# A nanobody against universal stress protein

## The starting design

The starting design was a 119-residue nanobody set against a universal stress protein. The effects reported here are what a structure prediction model expected, so both structures and outcomes were computed, not measured, and real binding may differ.

Target sequence: MYKKIIVPVDLSATDKGEKILEKAKALLDPDGEIVLINVVEELPGYMAIDLPVDLIENAIKDAKAKLSDLKTKAGFKGSQEIRSGAPAREIIAAAEEHKADLIIIASHTPDFSNYFIGATADRVVRHAKCSVLVDR

Starting nanobody: QVKLQESGGGLVQPGGSLRLSCASSVPLSKFVLVGWYRQAPGKQRELVAGILLRSLPLYADSVKGRFTISRDDAKNTVFLQMNSLTTEDTAVYYCNAATPRNRRRVDYWGQGTQVTVSS

Residues are numbered sequentially along each chain, without an antibody numbering scheme. The nanobody's CDR3 gripped target Y46 and M47, helped by V32 of CDR1. Its CDR2 leucines covered target E41, L43, L55 and A59. In the framework, binder L47 lay against target L55, and binder K64 formed a salt bridge with target D62.

## CDR2 beside target E41

Trial 1 made the mutation L53K, replacing a binder leucine that rested on target E41 and L43. By the score, it was level with the starting design and was not kept. The lysine formed a salt bridge with E41 but left L43, so the charge pair may only have offset the lost hydrophobic contact.

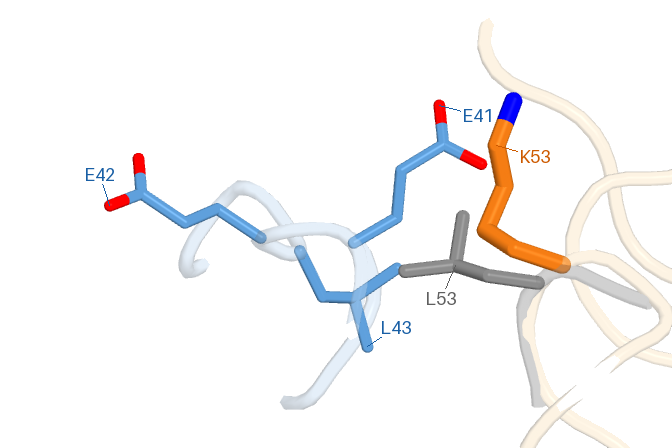
Binder L53K near target E41, E42 and L43, with the old side chain gray, the new one orange and target residues blue. These views use one predicted model apiece and draw its polar contacts as dashes; the text counts only contacts that most of the models share.

## CDR1 and the stem of CDR3

Trial 2 tested P27V in CDR1, where the proline had no stable contact with the target. The score was essentially unchanged. Valine found no partner either, although binder R54 gained a salt bridge with target E41.

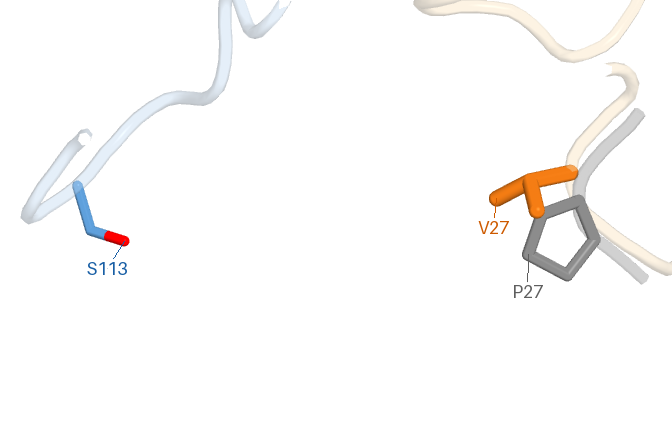
Binder P27V with target S113.

Trial 3 replaced the same noncontacting proline with a polar residue, P27N. This too was on a par with the best design so far. Asparagine stayed off the target, and the R54 salt bridge appeared again.

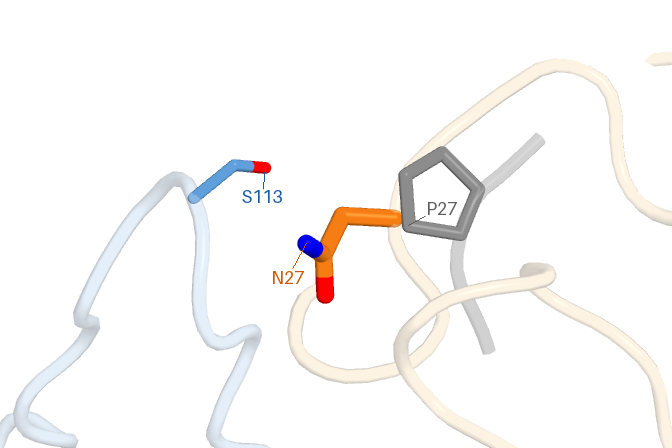
Binder P27N with target S113.

Trial 4 combined K30R and T99V. Binder K30 had no lasting target contact, and T99 only grazed target M47. The pair was neither superior nor inferior by the score. Arginine remained free and valine still just brushed M47, which suggested that both lay at the margin of the site.

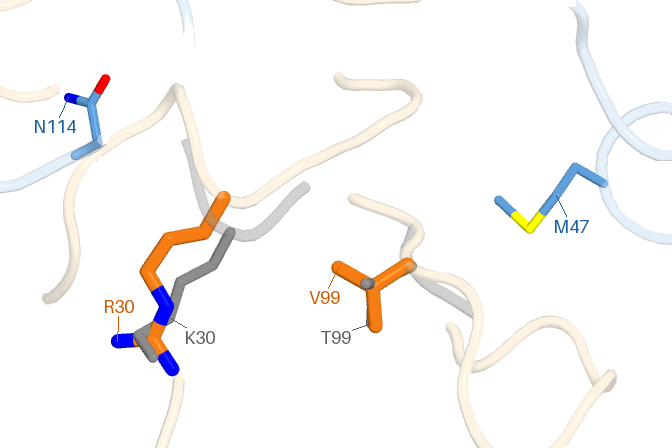
Binder K30R and T99V with target M47 and N114.

Trial 5 returned to the unengaged proline with P27L. The result was another tie. Leucine made no steady contact, though elsewhere binder I51 met target S12, binder L56 met target I60, and the R54 salt bridge recurred. Position 27 seemed to tolerate varied chemistry because it lay outside the interface.

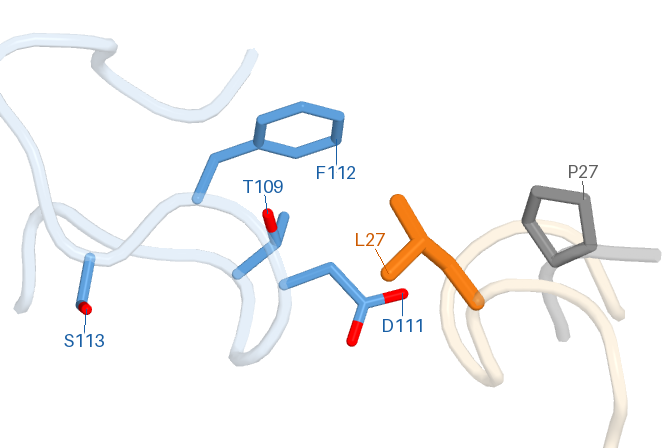
Binder P27L with target T109, D111, F112 and S113.

Trial 6 made S29A, at another CDR1 residue without a regular target partner. The score hardly moved. Alanine also stayed clear of the target, so the hydroxyl was apparently dispensable. None of these mutations was carried forward.

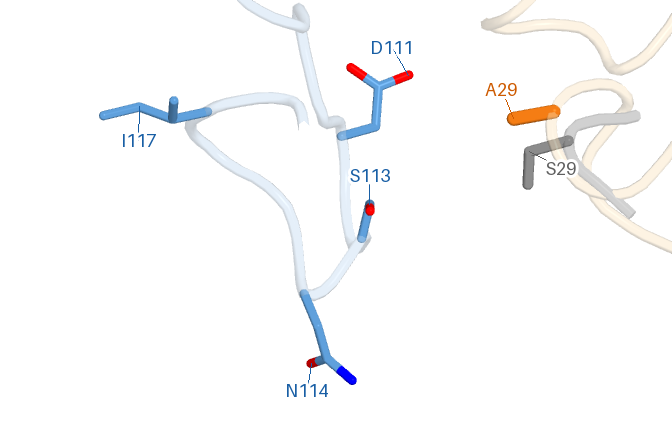
Binder S29A with target D111, S113, N114 and I117.

## CDR1 and CDR2 around target L43

Trial 7 removed the binder side chain that lay on target E41 and L43, through L53G. The design was superior by the score and became the best design so far. Glycine barely reached either residue, but binder V32 and L33 now settled on L43, and L33 also on target M47. Removing the leucine probably made room for CDR1 against this hydrophobic patch, and glycine's flexible backbone may have helped.

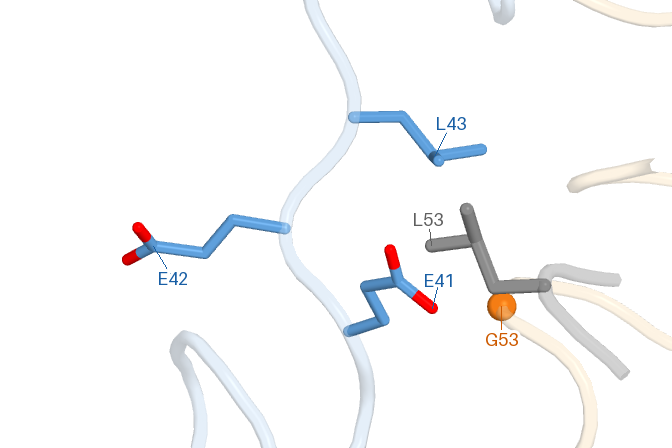
Binder L53G with target E41, E42 and L43.

Trial 8 added V34L at the end of CDR1, where valine had no consistent target contact. This proved superior by the score and was kept alongside G53. Leucine did not engage the target either. However, framework residues S70 and F79 came against target T14, and binder R71 made a backbone hydrogen bond to it, while binder L58 left target A59. The effect was presumably indirect, perhaps through altered packing inside the nanobody.

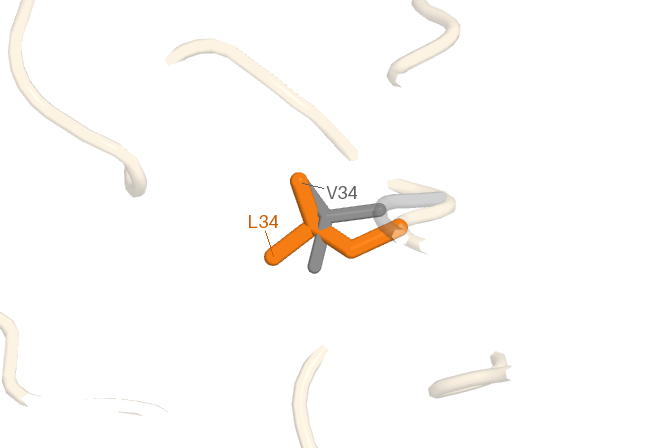
Binder V34L, with no target residue near enough to be drawn.

## Charged contacts in CDR3 and CDR2

Trial 9 tested R105N. The binder arginine had lain against target Y46 and M47, hydrogen-bonded to the M47 backbone and formed a salt bridge with target D50. By the score, the mutant was far inferior and was discarded. Asparagine held none of these contacts. Binder L33 also lost target L43 and M47, and binder Y37 lost its hydrogen bond to D50. A short, neutral side chain probably could not replace arginine's combination of reach, packing surface and charge.

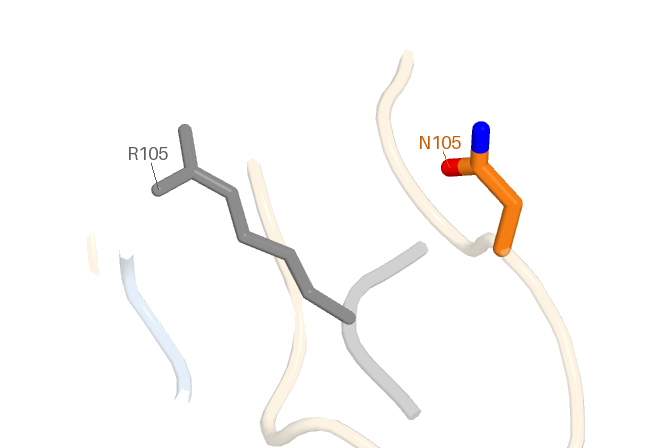
Binder R105N, with the old binder laid onto the new pose and no target residue near enough to be drawn.

Trial 10 made R54S in CDR2, where arginine had a salt bridge with target E41 and a hydrogen bond from its backbone to target S12. The design came out inferior by the score and was dropped. Serine bonded to E41 through its backbone instead. Binder S55 gained contacts with target D10 and L11, but binder L56, P57 and S70 lost target I60, S12 and T14, respectively. The charge pair may have helped hold the loop in place.

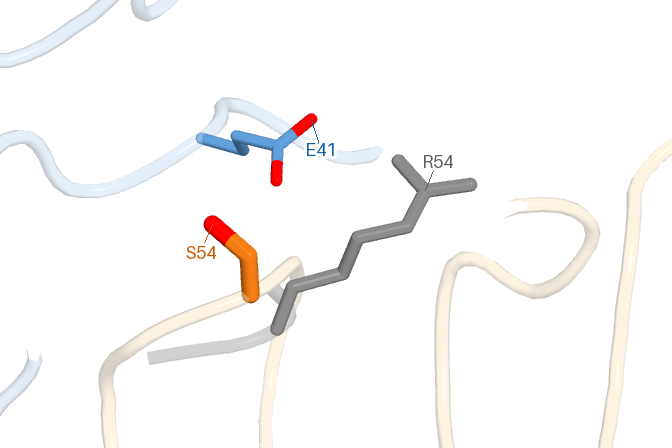
Binder R54S with target E41.

Trial 11 introduced R103K, at a CDR3 residue resting on target Y46. The score showed no real difference, and arginine was retained. Lysine lay on the same ring, suggesting that either long side chain could supply this contact.

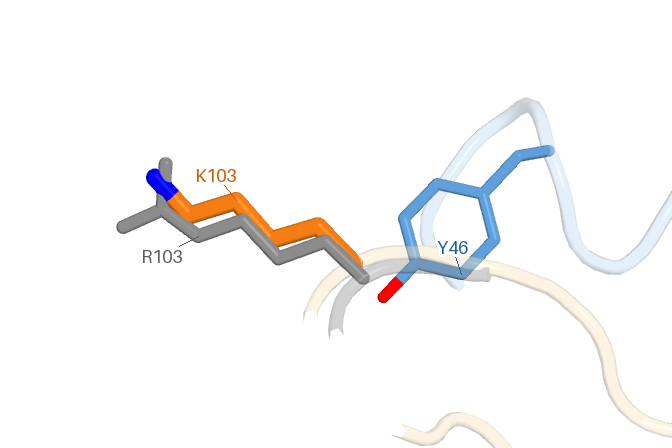
Binder R103K with target Y46.

## Packing against target S12, L43 and M47

Trial 12 tried I51L, where the binder isoleucine touched target S12. It was inferior by the score, so isoleucine stayed. Leucine still touched S12, but binder P57 lost that residue, binder S70 lost target T14, and binder L58 moved from target L55 to target L51 and A59. Isoleucine's branching near the backbone may have supported CDR2 better.

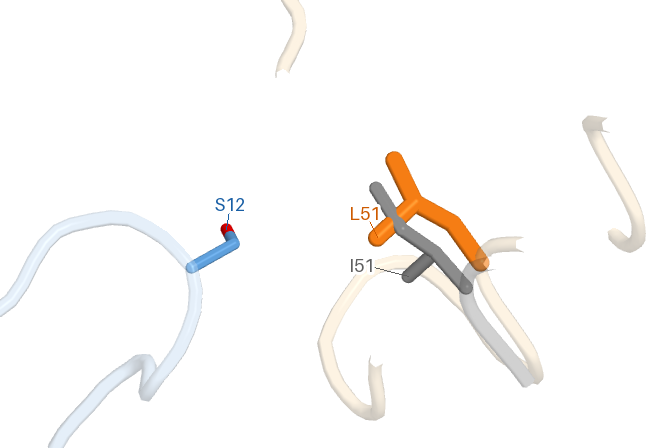
Binder I51L with target S12.

Trial 13 made the reverse swap, L33I, in a binder residue covering target L43 and M47. It matched the best design so far and was not adopted. Isoleucine kept both contacts, so either hydrophobic shape seemed to fit. Binder Y37 and R105 lost their bonds to target D50 without an evident penalty, which suggested that R105 offered more than its salt bridge.

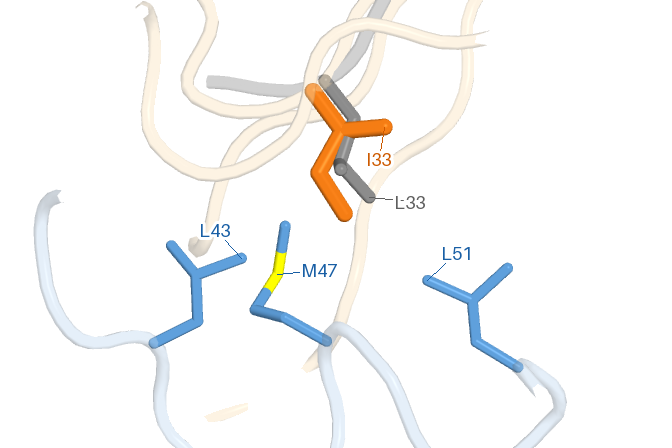
Binder L33I with target L43, M47 and L51.

## The target surface from V40 to D50

Trial 14 paired R104L with R105F. Binder R104 only skimmed target Y46, whereas R105 engaged Y46, M47 and D50. The combination was far inferior by the score and was rejected. The model could not place the nanobody reliably, leaving no contacts to interpret. Phenylalanine could not supply arginine's polar bonds, a plausible cause, but the two mutations were not separated.

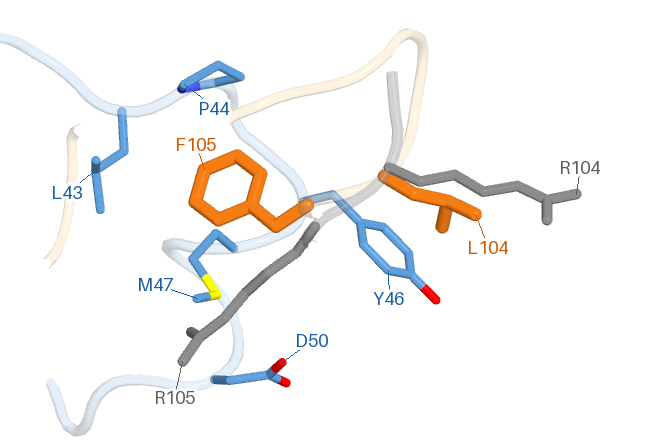
Binder R104L and R105F with target L43, P44, Y46, M47 and D50.

Trial 15 combined G53S and P100V. The binder glycine lightly touched target E41 and L43, and the proline sat on target Y46 and M47. Together they were inferior by the score, and neither was kept. Valine preserved proline's contacts. Serine met target V40 and E41 and hydrogen-bonded to the E41 backbone, while binder L56 lost target I60. A displaced CDR2 or a less rigid CDR3 could have been responsible, and the contacts did not settle which.

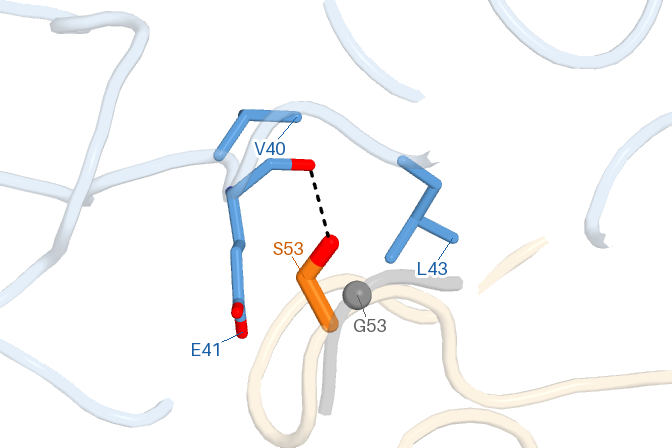
Binder G53S with target V40, E41 and L43.

Trial 16 made R103I and R105P, replacing the binder arginines that lay on target Y46 and, for R105, also held M47 and D50. The score put this design far below the best design so far, and it was set aside. No dependable binding pose emerged. Losing R105 again was a likely contributor, though proline could also have distorted the loop and R103I was never tested alone.

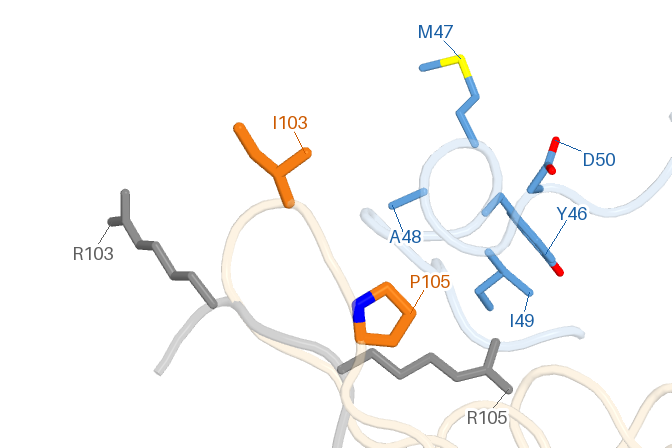
Binder R103I and R105P with target Y46, M47, A48, I49 and D50.

## CDR2 along the target strand

Trial 17 tested L56Y, where the binder leucine nestled among target V40, A59 and I60. This was far inferior by the score, and leucine remained. Tyrosine hydrogen-bonded to target N38 and touched V40 and A63, but the whole pose shifted. Binder I51 lost target S12, L52 lost target I56, and R54 lost its salt bridge with target E41. The ring was probably too bulky for the leucine's niche.

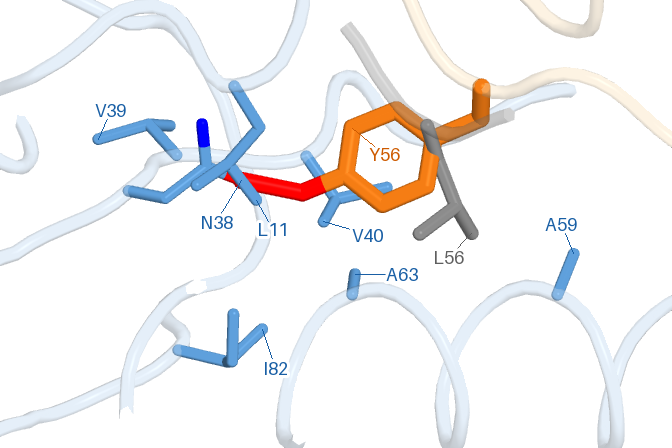
Binder L56Y with target L11, N38, V39, V40, A59, A63 and I82.

Trial 18 joined V32P with S55T. The binder valine touched target L43 and M47, and the serine hydrogen-bonded to the backbone of target V39. The pair was superior by the score, and both were kept. Proline retained only L43, which binder L33 and L52 no longer touched. Threonine kept the V39 bond and added packing on target D10, a hydrogen bond to N38 and a backbone bond with S12. Binder G53 also paired with the backbone of target E41. A better-seated CDR2 or a stiffer CDR1 could explain the gain, but neither mutation was isolated.

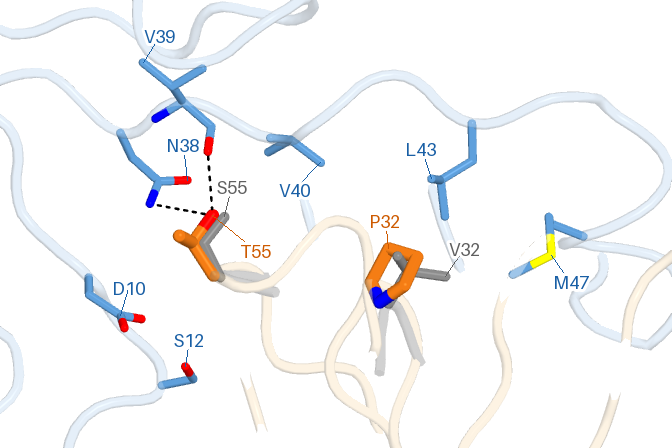
Binder V32P and S55T with target D10, S12, N38, V39, V40, L43 and M47.

## The final design

The best design overall carried V32P, V34L, L53G and S55T. It was far superior to the starting design by the score, and its interface was predicted with confidence.

Final nanobody: QVKLQESGGGLVQPGGSLRLSCASSVPLSKFPLLGWYRQAPGKQRELVAGILGRTLPLYADSVKGRFTISRDDAKNTVFLQMNSLTTEDTAVYYCNAATPRNRRRVDYWGQGTQVTVSS

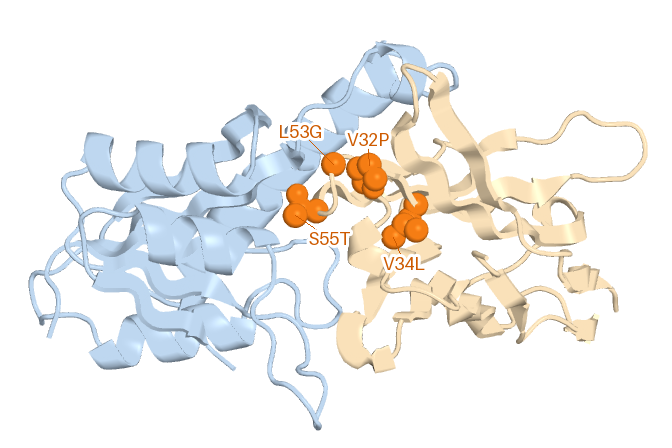
The whole final complex, with the target pale blue, the binder pale orange and side chains that differ from the start as orange spheres.

## What the target wanted from a binder

The predictions favored two main areas of contact. At target Y46, M47 and D50, they called for arginine at binder position 105, with P100 packing alongside and leucine or isoleucine at 33. Either arginine or lysine served at 103.

Along target S12 and N38 to E41, they favored a closely fitted CDR2: isoleucine at 51, glycine at 53, arginine at 54 facing E41, and leucine at 56 against V40, A59 and I60. Threonine at 55 and proline at 32 were favored as a pair, and leucine at 34 helped without touching the target.

The changes to avoid, by these predictions, were replacing R105 or R54, putting a bulky aromatic at 56 and swapping I51 for leucine. The mutations tried at 27, 29, 30 and 99 offered nothing. A new salt bridge or hydrogen bond alone did not ensure a gain, since the fit of the surrounding loop seemed to matter as well.